# Side-chain swaps in a nanobody against a DUF4375 domain-containing protein

The target was a DUF4375 domain-containing protein from Micromonosporaceae.

Target sequence: MYEPDKSRTLEEIEDDYWGEPPTDATRLISTAYALHKQPIGALGVEGLRLLISQQIGLEALVPVALDQIERDPLAEGDFYPGDLLDALMRRVPESHWQAHEDQRARVRTVAESLDPEETFDLLYARATEFLSR

Starting nanobody, numbered sequentially along the chain: QVQLVESGGGVVQAGGSLRLSCAASGSVAEIERLAWYRQAPGNVRRLVAAIIPSLGYTNYEDSVRGRFTISRDNAENTVSLQMNSLKPEDTAIYYCNVRIVSEDGFEEYESWGQGTQVTVSS

Predicted complex (target, then binder):
Amino acid sequence: MYEPDKSRTLEEIEDDYWGEPPTDATRLISTAYALHKQPIGALGVEGLRLLISQQIGLEALVPVALDQIERDPLAEGDFYPGDLLDALMRRVPESHWQAHEDQRARVRTVAESLDPEETFDLLYARATEFLSR
Amino acid sequence: QVQLVESGGGVVQAGGSLRLSCAASGSVAEIERLAWYRQAPGNVRRLVAAIIPSLGYTNYEDSVRGRFTISRDNAENTVSLQMNSLKPEDTAIYYCNVRIVSEDGFEEYESWGQGTQVTVSS
């Protein structure tokens, strides 16, 4: 499996240049435009969570996010411990997992590693549901 | 859209207490995160405390942990910040912030209050 060059931006990797956001863009849209222009290796946990939640750049970003959650399953963006893992389990479409069974297996391994005493009940239930697929 | 109205700021002696309140109106059922930020003169706006209502999860900046308590009253659609053992370095404009995520997860918004001044004199 080829790992994307983390020094490149999403717009470079996808050859899809967005220009400037609309003047009336929502916070989400404005943030996504800005993150789209940053090197993918420079995206923090919150940047990855936001883009993955919006299904933006999944081919490039899922491997980067997997690296993060494998080091820390409860990596926290702006919301709660494990919000990046939760985004991967909830927002990445089944078609992506079917095309990347190796990546699905890596998420399953992380989900299986969750300690129920350190994990919010709702997130643990989400992981259990993901593992039942 | 969510609209925010802040109250409770003021001047207090070091060691004293204040309670900030932020009333949220509008599409409040979509609120994923409520938070208080503060900004001292010449500094960036920084997170003080946040609450994720669906999880009952709270998070605090290290310098306020144990002194400040964020809480939500669902019946009144308010979020509060109880500030105890106040110090001069807590002097700042305090802003209420909400993050709203639509039911399908494709729209995220922020709303900010206008800010309320807290001044702690020594």
């Amino acid at each position: 499996m080829y790992e994307p060059d983390k020094s490149r931006t999403l717009e470079e990797i996808e050859d899809d240049y967005w220009g400037e956001p609309p003047t009336d863009a929502t916070r989400l849209i404005s943030t996504a435009y800005a993150l789209h222009k940053q090197p993918i290796g420079a995206l923090g946990v919150e940047g990855l969570r936001l883009l993955i939640s919006q299904q933006i750049g999944l081919e490039a970003l899922v491997p980067v996010a997997l690296d993060q959650i494998e080091r820390d399953p409860l990596a926290e963006g702006d919301f709660y411990p494990g919000d990046l893992l939760d985004a991967l389990m909830r927002r990445v479409p089944e078609s992506h997992w079917q095309a990347h069974e190796d990546q699905r297996a890596r998420v399953r391994t992380v989900a299986e590693s969750l300690d129920p005493e350190e994990t919010f009940d709702l997130l643990y239930a989400r992981a259990t549901e993901f593992l039942s697929r | 859209q969510v609209q925010l109205v802040e109250s409770g700021g003021g001047v207090v002696q070091a060691g004293g207490s204040l309670r900030l309140s932020c009333a949220a109106s509008g599409s409040v059922a979509e609120i994923e995160r409520l938070a208080w930020y503060r900004q001292a003169p010449g500094n960036v706006r920084r997170l003080v405390a946040a609450i994720i209502p669906s999880l009952g999860y709270t998070n605090y900046e290290d310098s306020v942990r144990g002194r400040f308590t964020i809480s939500r009253d669902n019946a009144e659609n308010t979020v509060s910040l109880q500030m105890n053992s106040l110090k001069p370095e807590d002097t700042a404009i305090y802003y209420c912030n909400v993050r709203i995520v639509s039911e399908d997860g494709f729209e995220e918004y922020e709303s900010w209050g206008q800010g309320t001044q807290v001044t702690v004199s020594s």

All structures described here, and all effects on affinity in any direction, were computed rather than measured.

## E108V

The starting nanobody served as the first template, the running best against which a variant was compared. Its E108, in CDR3, formed salt bridges with the target's R27 and R49 and lay against L28.

Valine here was expected to reduce affinity, and the swap was dropped. The variant could not be placed on the target with confidence. Valine might suit a neighbouring leucine, but it offers arginines no opposite charge, which probably mattered more.

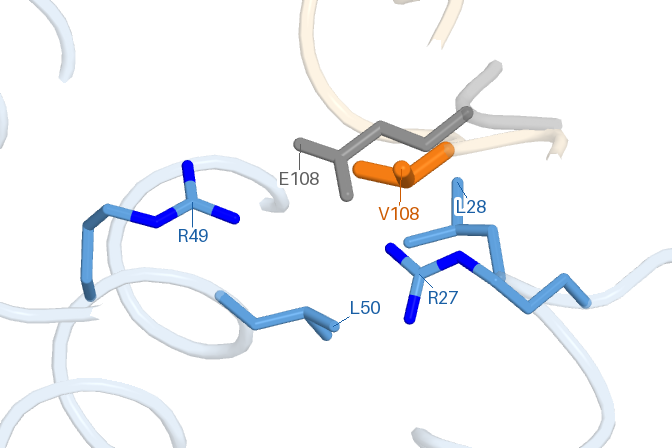
E108V superimposed on the template's pose near target R27, L28 and R49, with the old side chain gray, the new one orange and target residues blue. Dashes in these pictures mark polar contacts in a single prediction; the text goes by what most predictions agree on, which may be fewer bonds.

## E32D

In CDR1, the binder's E32 rested against F79, in a target loop. Aspartate kept the charge but shortened the side chain by one methylene.

The predicted effect was negative, so E32 stayed. No reliable binding geometry emerged. Glutamate can lay its hydrocarbon stem against an aromatic ring, and aspartate may have been too short to do so while keeping its charge in water.

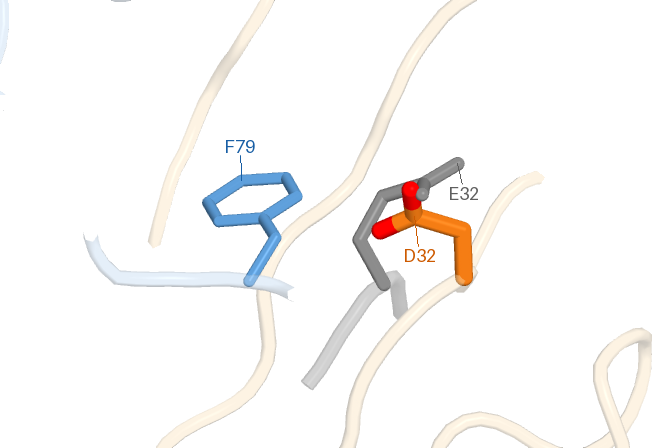
E32D beside target F79.

## I52L

The binder's I52, in CDR2, also touched target F79. Leucine is the same size but branches one carbon farther from the backbone.

This swap was expected to reduce affinity and was not kept. The modelled complex was uncertain. Since both residues are hydrophobic, shape was the likelier cause: leucine may have put its bulk where there was little room.

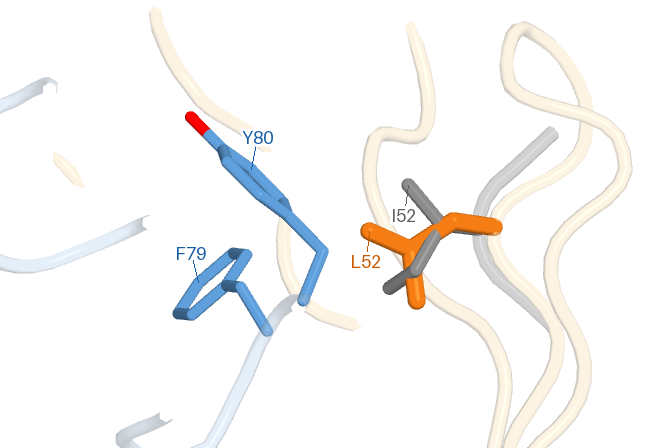
I52L with target F79 and Y80.

## Y57P

Y57, in the binder's CDR2, hydrogen-bonded to target E76 and packed against E76, Y80, P81 and F120.

For proline the predicted effect was negative, and the template stood. The variant had no well-defined pose. Proline removes both the aromatic ring and the hydroxyl, and it constrains the backbone, so any of these changes could have contributed.

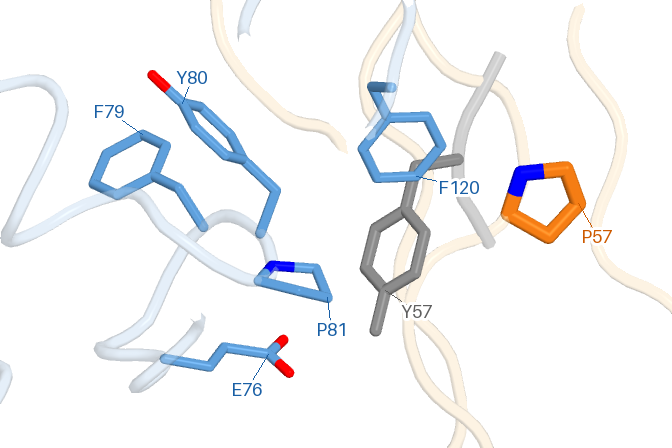
Y57P overlaid on the template's pose among target E76, Y80, P81 and F120.

## Y57I

Isoleucine next replaced the same tyrosine, offering an aliphatic side chain to the target's E76, Y80, P81 and F120.

It too was expected to reduce affinity and was set aside. Its position on the target remained unresolved. Hydrophobic character alone appeared insufficient, perhaps because isoleucine lacks tyrosine's reach, flat face and hydrogen-bonding group.

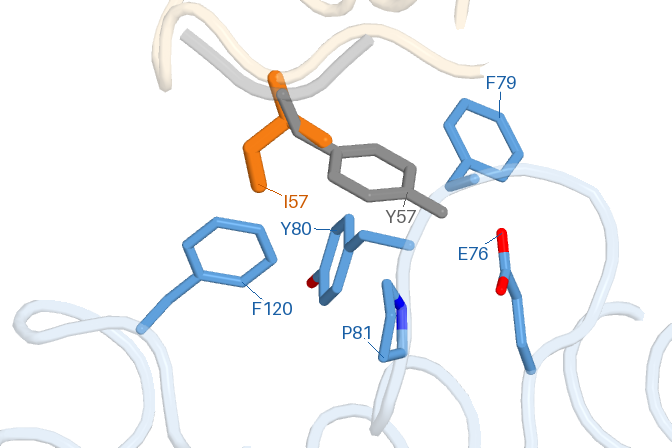
Y57I overlaid on the template's pose, with target E76, Y80, P81 and F120.

## Y57F

Phenylalanine preserved the ring that binder Y57 presented to target Y80, P81 and F120, removing only the hydroxyl.

The predicted effect was again negative, and tyrosine was retained. Even this close analogue yielded no trustworthy complex. Because only the hydroxyl differed, the result suggested that the hydrogen bond to target E76 was an important part of the contact.

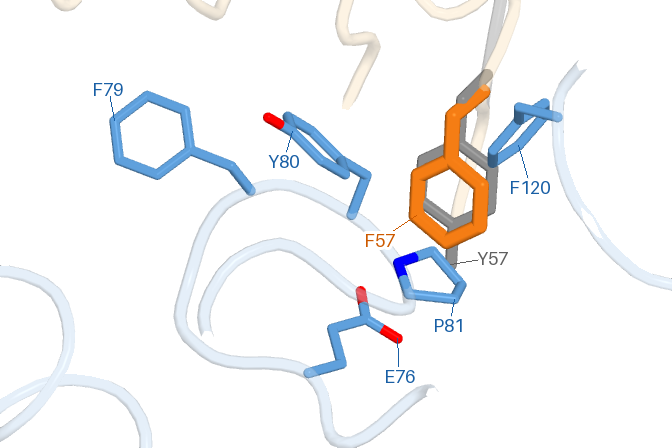
Y57F superimposed on the template's pose near target E76, Y80, P81 and F120.

## Y109S

The binder's Y109 lay in CDR3 between E108 and E110, which both touched the target, but it made no persistent contact itself.

Serine was expected to enhance affinity, and this variant became the template. S109 made no persistent contact either, so the contacts did not explain the gain. An indirect effect on the conformation of CDR3 was one possibility.

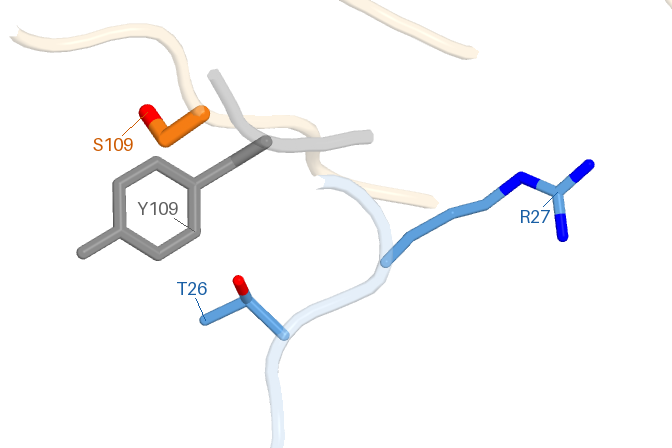
Y109S with target T26 and R27.

## Y57Q

On the template carrying Y109S, glutamine replaced binder Y57, which still bonded to target E76 and lay against Y80, P81 and F120.

The predicted effect was strongly negative, and the swap was discarded. No dependable pose was found. Glutamine can donate a hydrogen bond, but it is shorter, more flexible and not aromatic. Together, the swaps at this position implied that the site favored a ring and a donor in the same side chain.

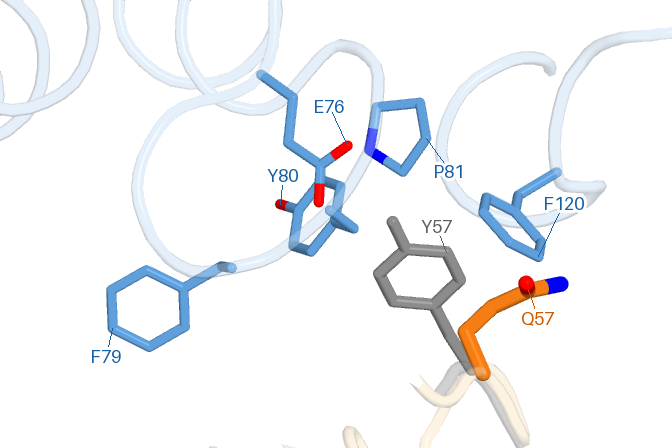
Y57Q overlaid on the template's pose beside target E76, Y80, P81 and F120.

## F106E

In CDR3, the binder's F106 packed against target Q55 and R91, while its backbone hydrogen-bonded to target Q54. Glutamate put a negative charge in place of the ring.

The variant was expected to reduce affinity sharply and was not pursued. It could not be positioned reliably, so there was no evidence of a salt bridge to target R91. The carboxylate may have been costly to remove from water, or may have disturbed a loop already rich in acidic residues.

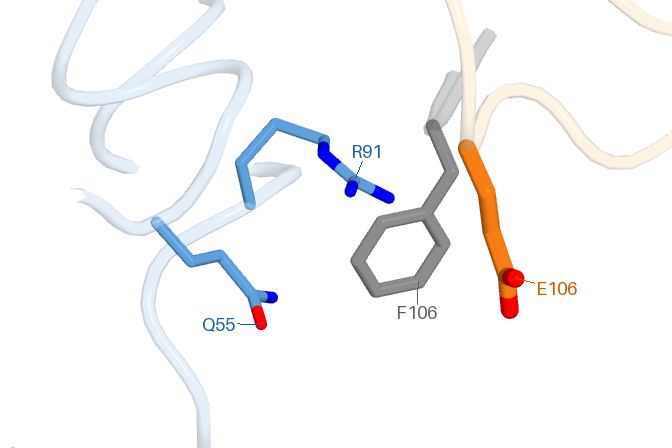
F106E near target Q55 and R91.

## R99W

The binder's R99, in CDR3, formed salt bridges with target E46 and D78 and packed against D78 and F79. It also sat close to the like charge of target R49.

With tryptophan the predicted effect was negative, so arginine stayed. W99 kept only the contact with F79. Elsewhere, binder I52 gained a contact with target Y80, but binder E32 lost F79 and the backbone bond from binder F106 to target Q54 disappeared. The lost salt bridges probably outweighed any relief from charge repulsion, and the bulky ring may also have shifted the interface.

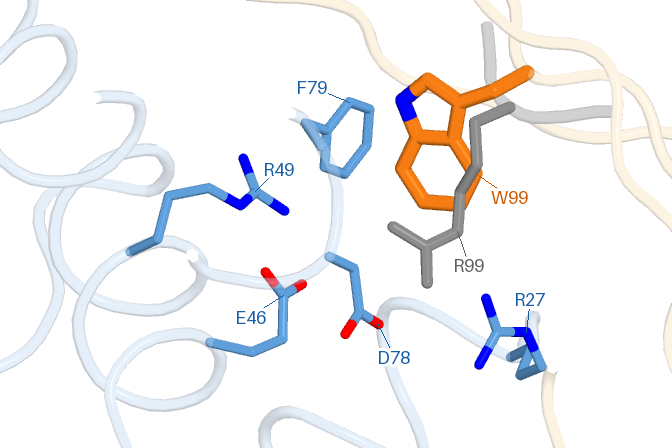
R99W among target R27, E46, R49, D78 and F79.

## L55V

L55, in the binder's CDR2, lay against a hydrophobic patch formed by target Y80, F120 and L122. Valine shortened it by one carbon.

This swap was expected to enhance affinity and joined Y109S in the template. V55 touched the same target residues. Binder E108 regained its salt bridge with target R27, which had lapsed in the previous template, while binder F106 lost its backbone bond to target Q54. The smaller side chain may have let the nanobody settle differently without giving up the patch.

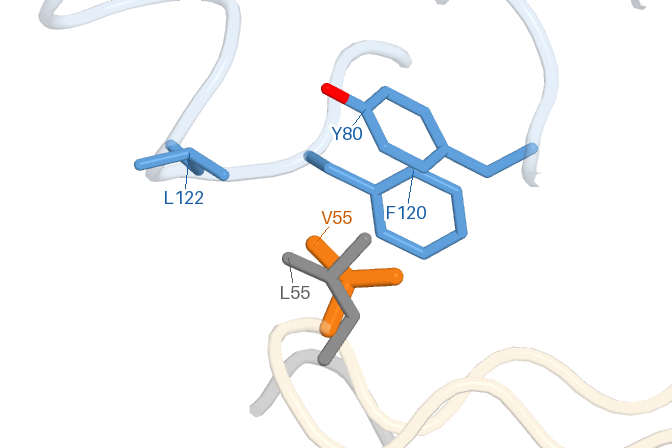
L55V against target Y80, F120 and L122.

## E108I

In the Y109S/L55V template, binder E108 paired with target R27 and R49 and touched L28. Isoleucine offered a somewhat larger nonpolar surface than the valine tried earlier.

Its predicted effect was strongly negative, and the template was unchanged. No convincing complex was obtained. As with valine, the likely problem was that a hydrocarbon could not stand in for a carboxylate beside arginines.

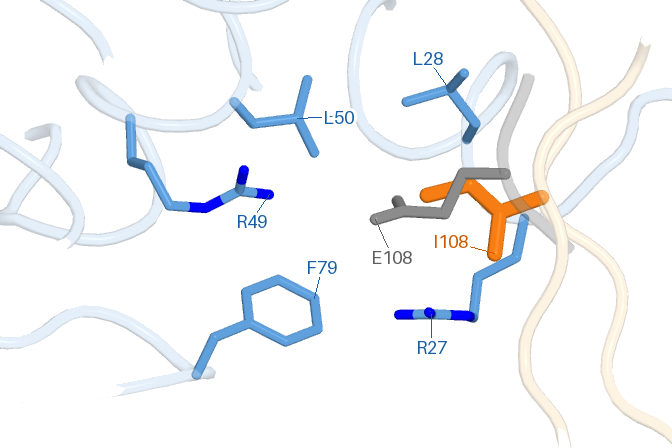
E108I with target R27, L28 and R49.

## F106S

Binder F106 now packed against target Q54, Q55 and R91, without its earlier backbone hydrogen bond. Serine replaced the ring with a small, neutral, polar group.

The variant was expected to enhance affinity and became the new template. The ring's packing was gone, but the backbone of S106 bonded to target Q54, while the corresponding bond from binder G105 was lost. Binder E103 gained a backbone hydrogen bond to target R90, and binder E108 lost its salt bridge with target R27.

The ring was therefore dispensable, which suggested that the earlier result with glutamate reflected its charge or length. A small, uncharged residue may have freed this stretch of CDR3 to engage the target's helices through backbone bonds.

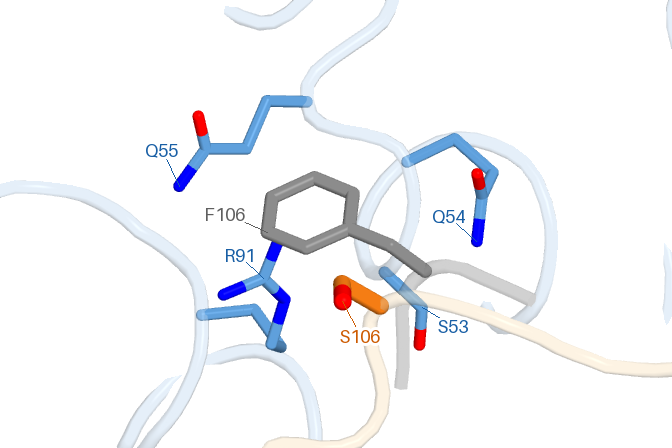
F106S near target S53, Q54, Q55 and R91.

## E110Q

The binder's E110, in CDR3, lay against target R27 and formed a salt bridge with it. Glutamine kept nearly the same shape but removed the charge.

The predicted effect was negative by a wide margin, and glutamate was kept. The variant's pose was uncertain. Such a close substitution pointed to the charge itself, which may have mattered especially now that binder E108 no longer paired with R27.

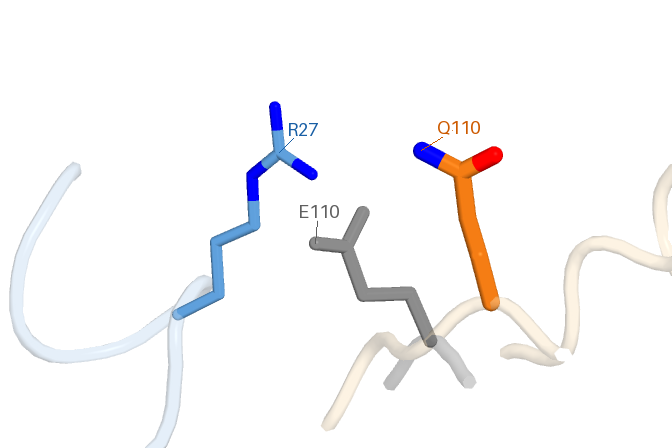
E110Q beside target R27.

## I52V

Binder I52 still rested on target F79. Valine retained isoleucine's branch next to the backbone while removing one carbon.

This variant was expected to enhance affinity greatly, and it took over as the template. V52 still touched F79, so the contacts alone did not account for the size of the gain. Taken with the leucine result, it suggested a tight space that favored a compact, β-branched side chain.

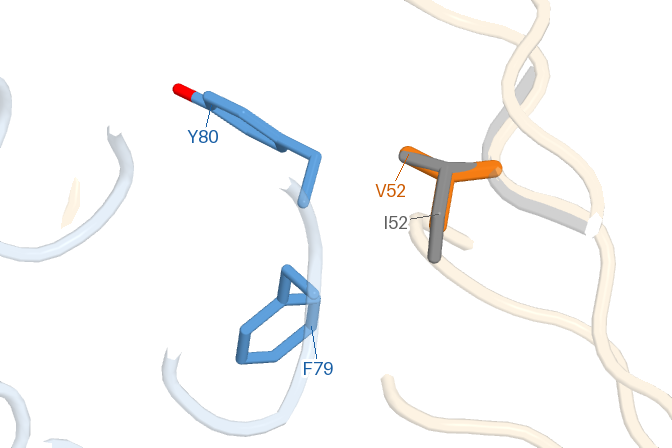
I52V with target F79 and Y80.

## E108I on the I52V template

Isoleucine was tried again at binder position 108, in changed surroundings. E108 now touched target L28 and paired with R49, but not R27, and it lay near the like charge of target E46.

Once more the swap was expected to reduce affinity substantially, and it was left out. No credible pose resulted. The salt bridge to R49 was apparently worth more than relief from any repulsion by E46, consistent with the earlier nonpolar swaps here.

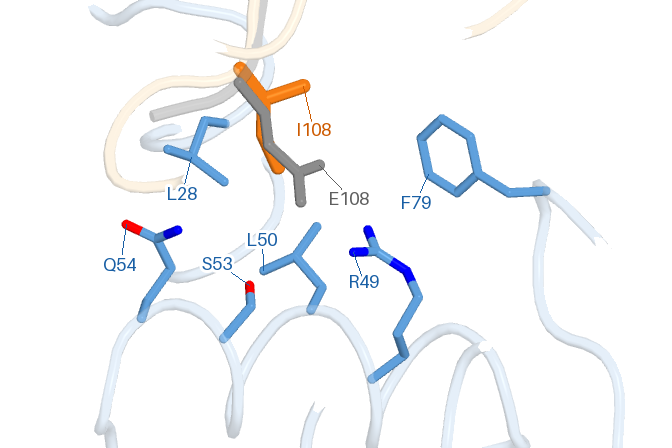
E108I superimposed on the template's pose near target L28, R49 and F79.

## R99T

Binder R99 bridged to target E46 and D78 and packed against R27, D78 and F79, close to the positive charges of R27 and R49. Threonine offered a short, neutral alternative.

The predicted effect was negative, and the template was retained. T99 touched only F79. A large neutral residue and a small one had now both lost the salt bridges and fared worse, suggesting that arginine's charge and reach were useful despite its positive neighbours.

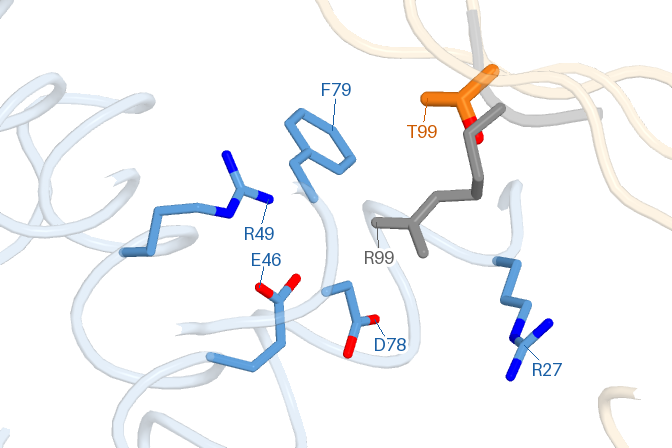
R99T with target R27, E46, R49, D78 and F79.

## The resulting design

The best design overall was I52V/L55V/F106S/Y109S. It was expected to enhance affinity greatly relative to the starting nanobody, and its interface was modelled with confidence.

Final nanobody: QVQLVESGGGVVQAGGSLRLSCAASGSVAEIERLAWYRQAPGNVRRLVAAIVPSVGYTNYEDSVRGRFTISRDNAENTVSLQMNSLKPEDTAIYYCNVRIVSEDGSEESESWGQGTQVTVSS

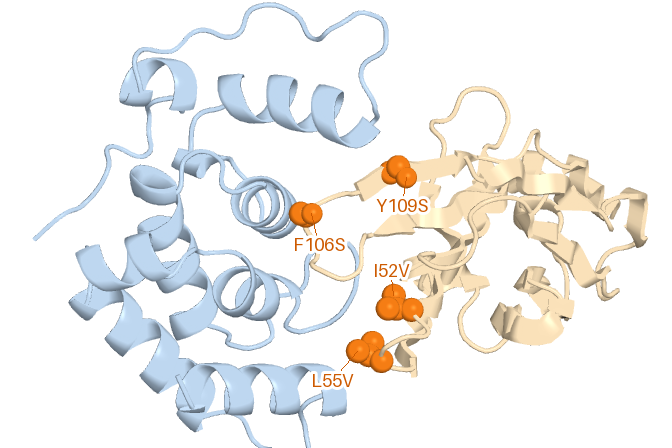
The whole final complex, with the target pale blue, the binder pale orange and the side chains that differ from the start as orange spheres.

## What the predictions favor against this target

The target's loop from E76 to P81 was the centre of the modelled interface. Its F79 was surrounded by binder E32, R33, V52, Y57, R99 and V101, and binder R33 also bonded to the backbone of target D78. The predictions favored compact valines at binder position 52, against F79, and at position 55, against target Y80, F120 and L122. They favored tyrosine at position 57, combining aromatic packing with a hydrogen bond to target E76, and the longer glutamate over aspartate at position 32.

On the charged part of the target, they favored complementary partners in CDR3: arginine at binder position 99 for target E46 and D78, glutamate at 108 for target R49, and glutamate at 110 for target R27. Near target Q54 and R90, the final design relied on backbone hydrogen bonds involving binder E103, D104 and S106, with a small, neutral side chain preferred at 106. Serine was also preferred at 109, for reasons the contacts did not reveal.

The changes to avoid, by these predictions, were neutralizing binder positions 99, 108 or 110, removing the ring or hydroxyl of Y57, shortening E32, and placing leucine at 52 or glutamate at 106.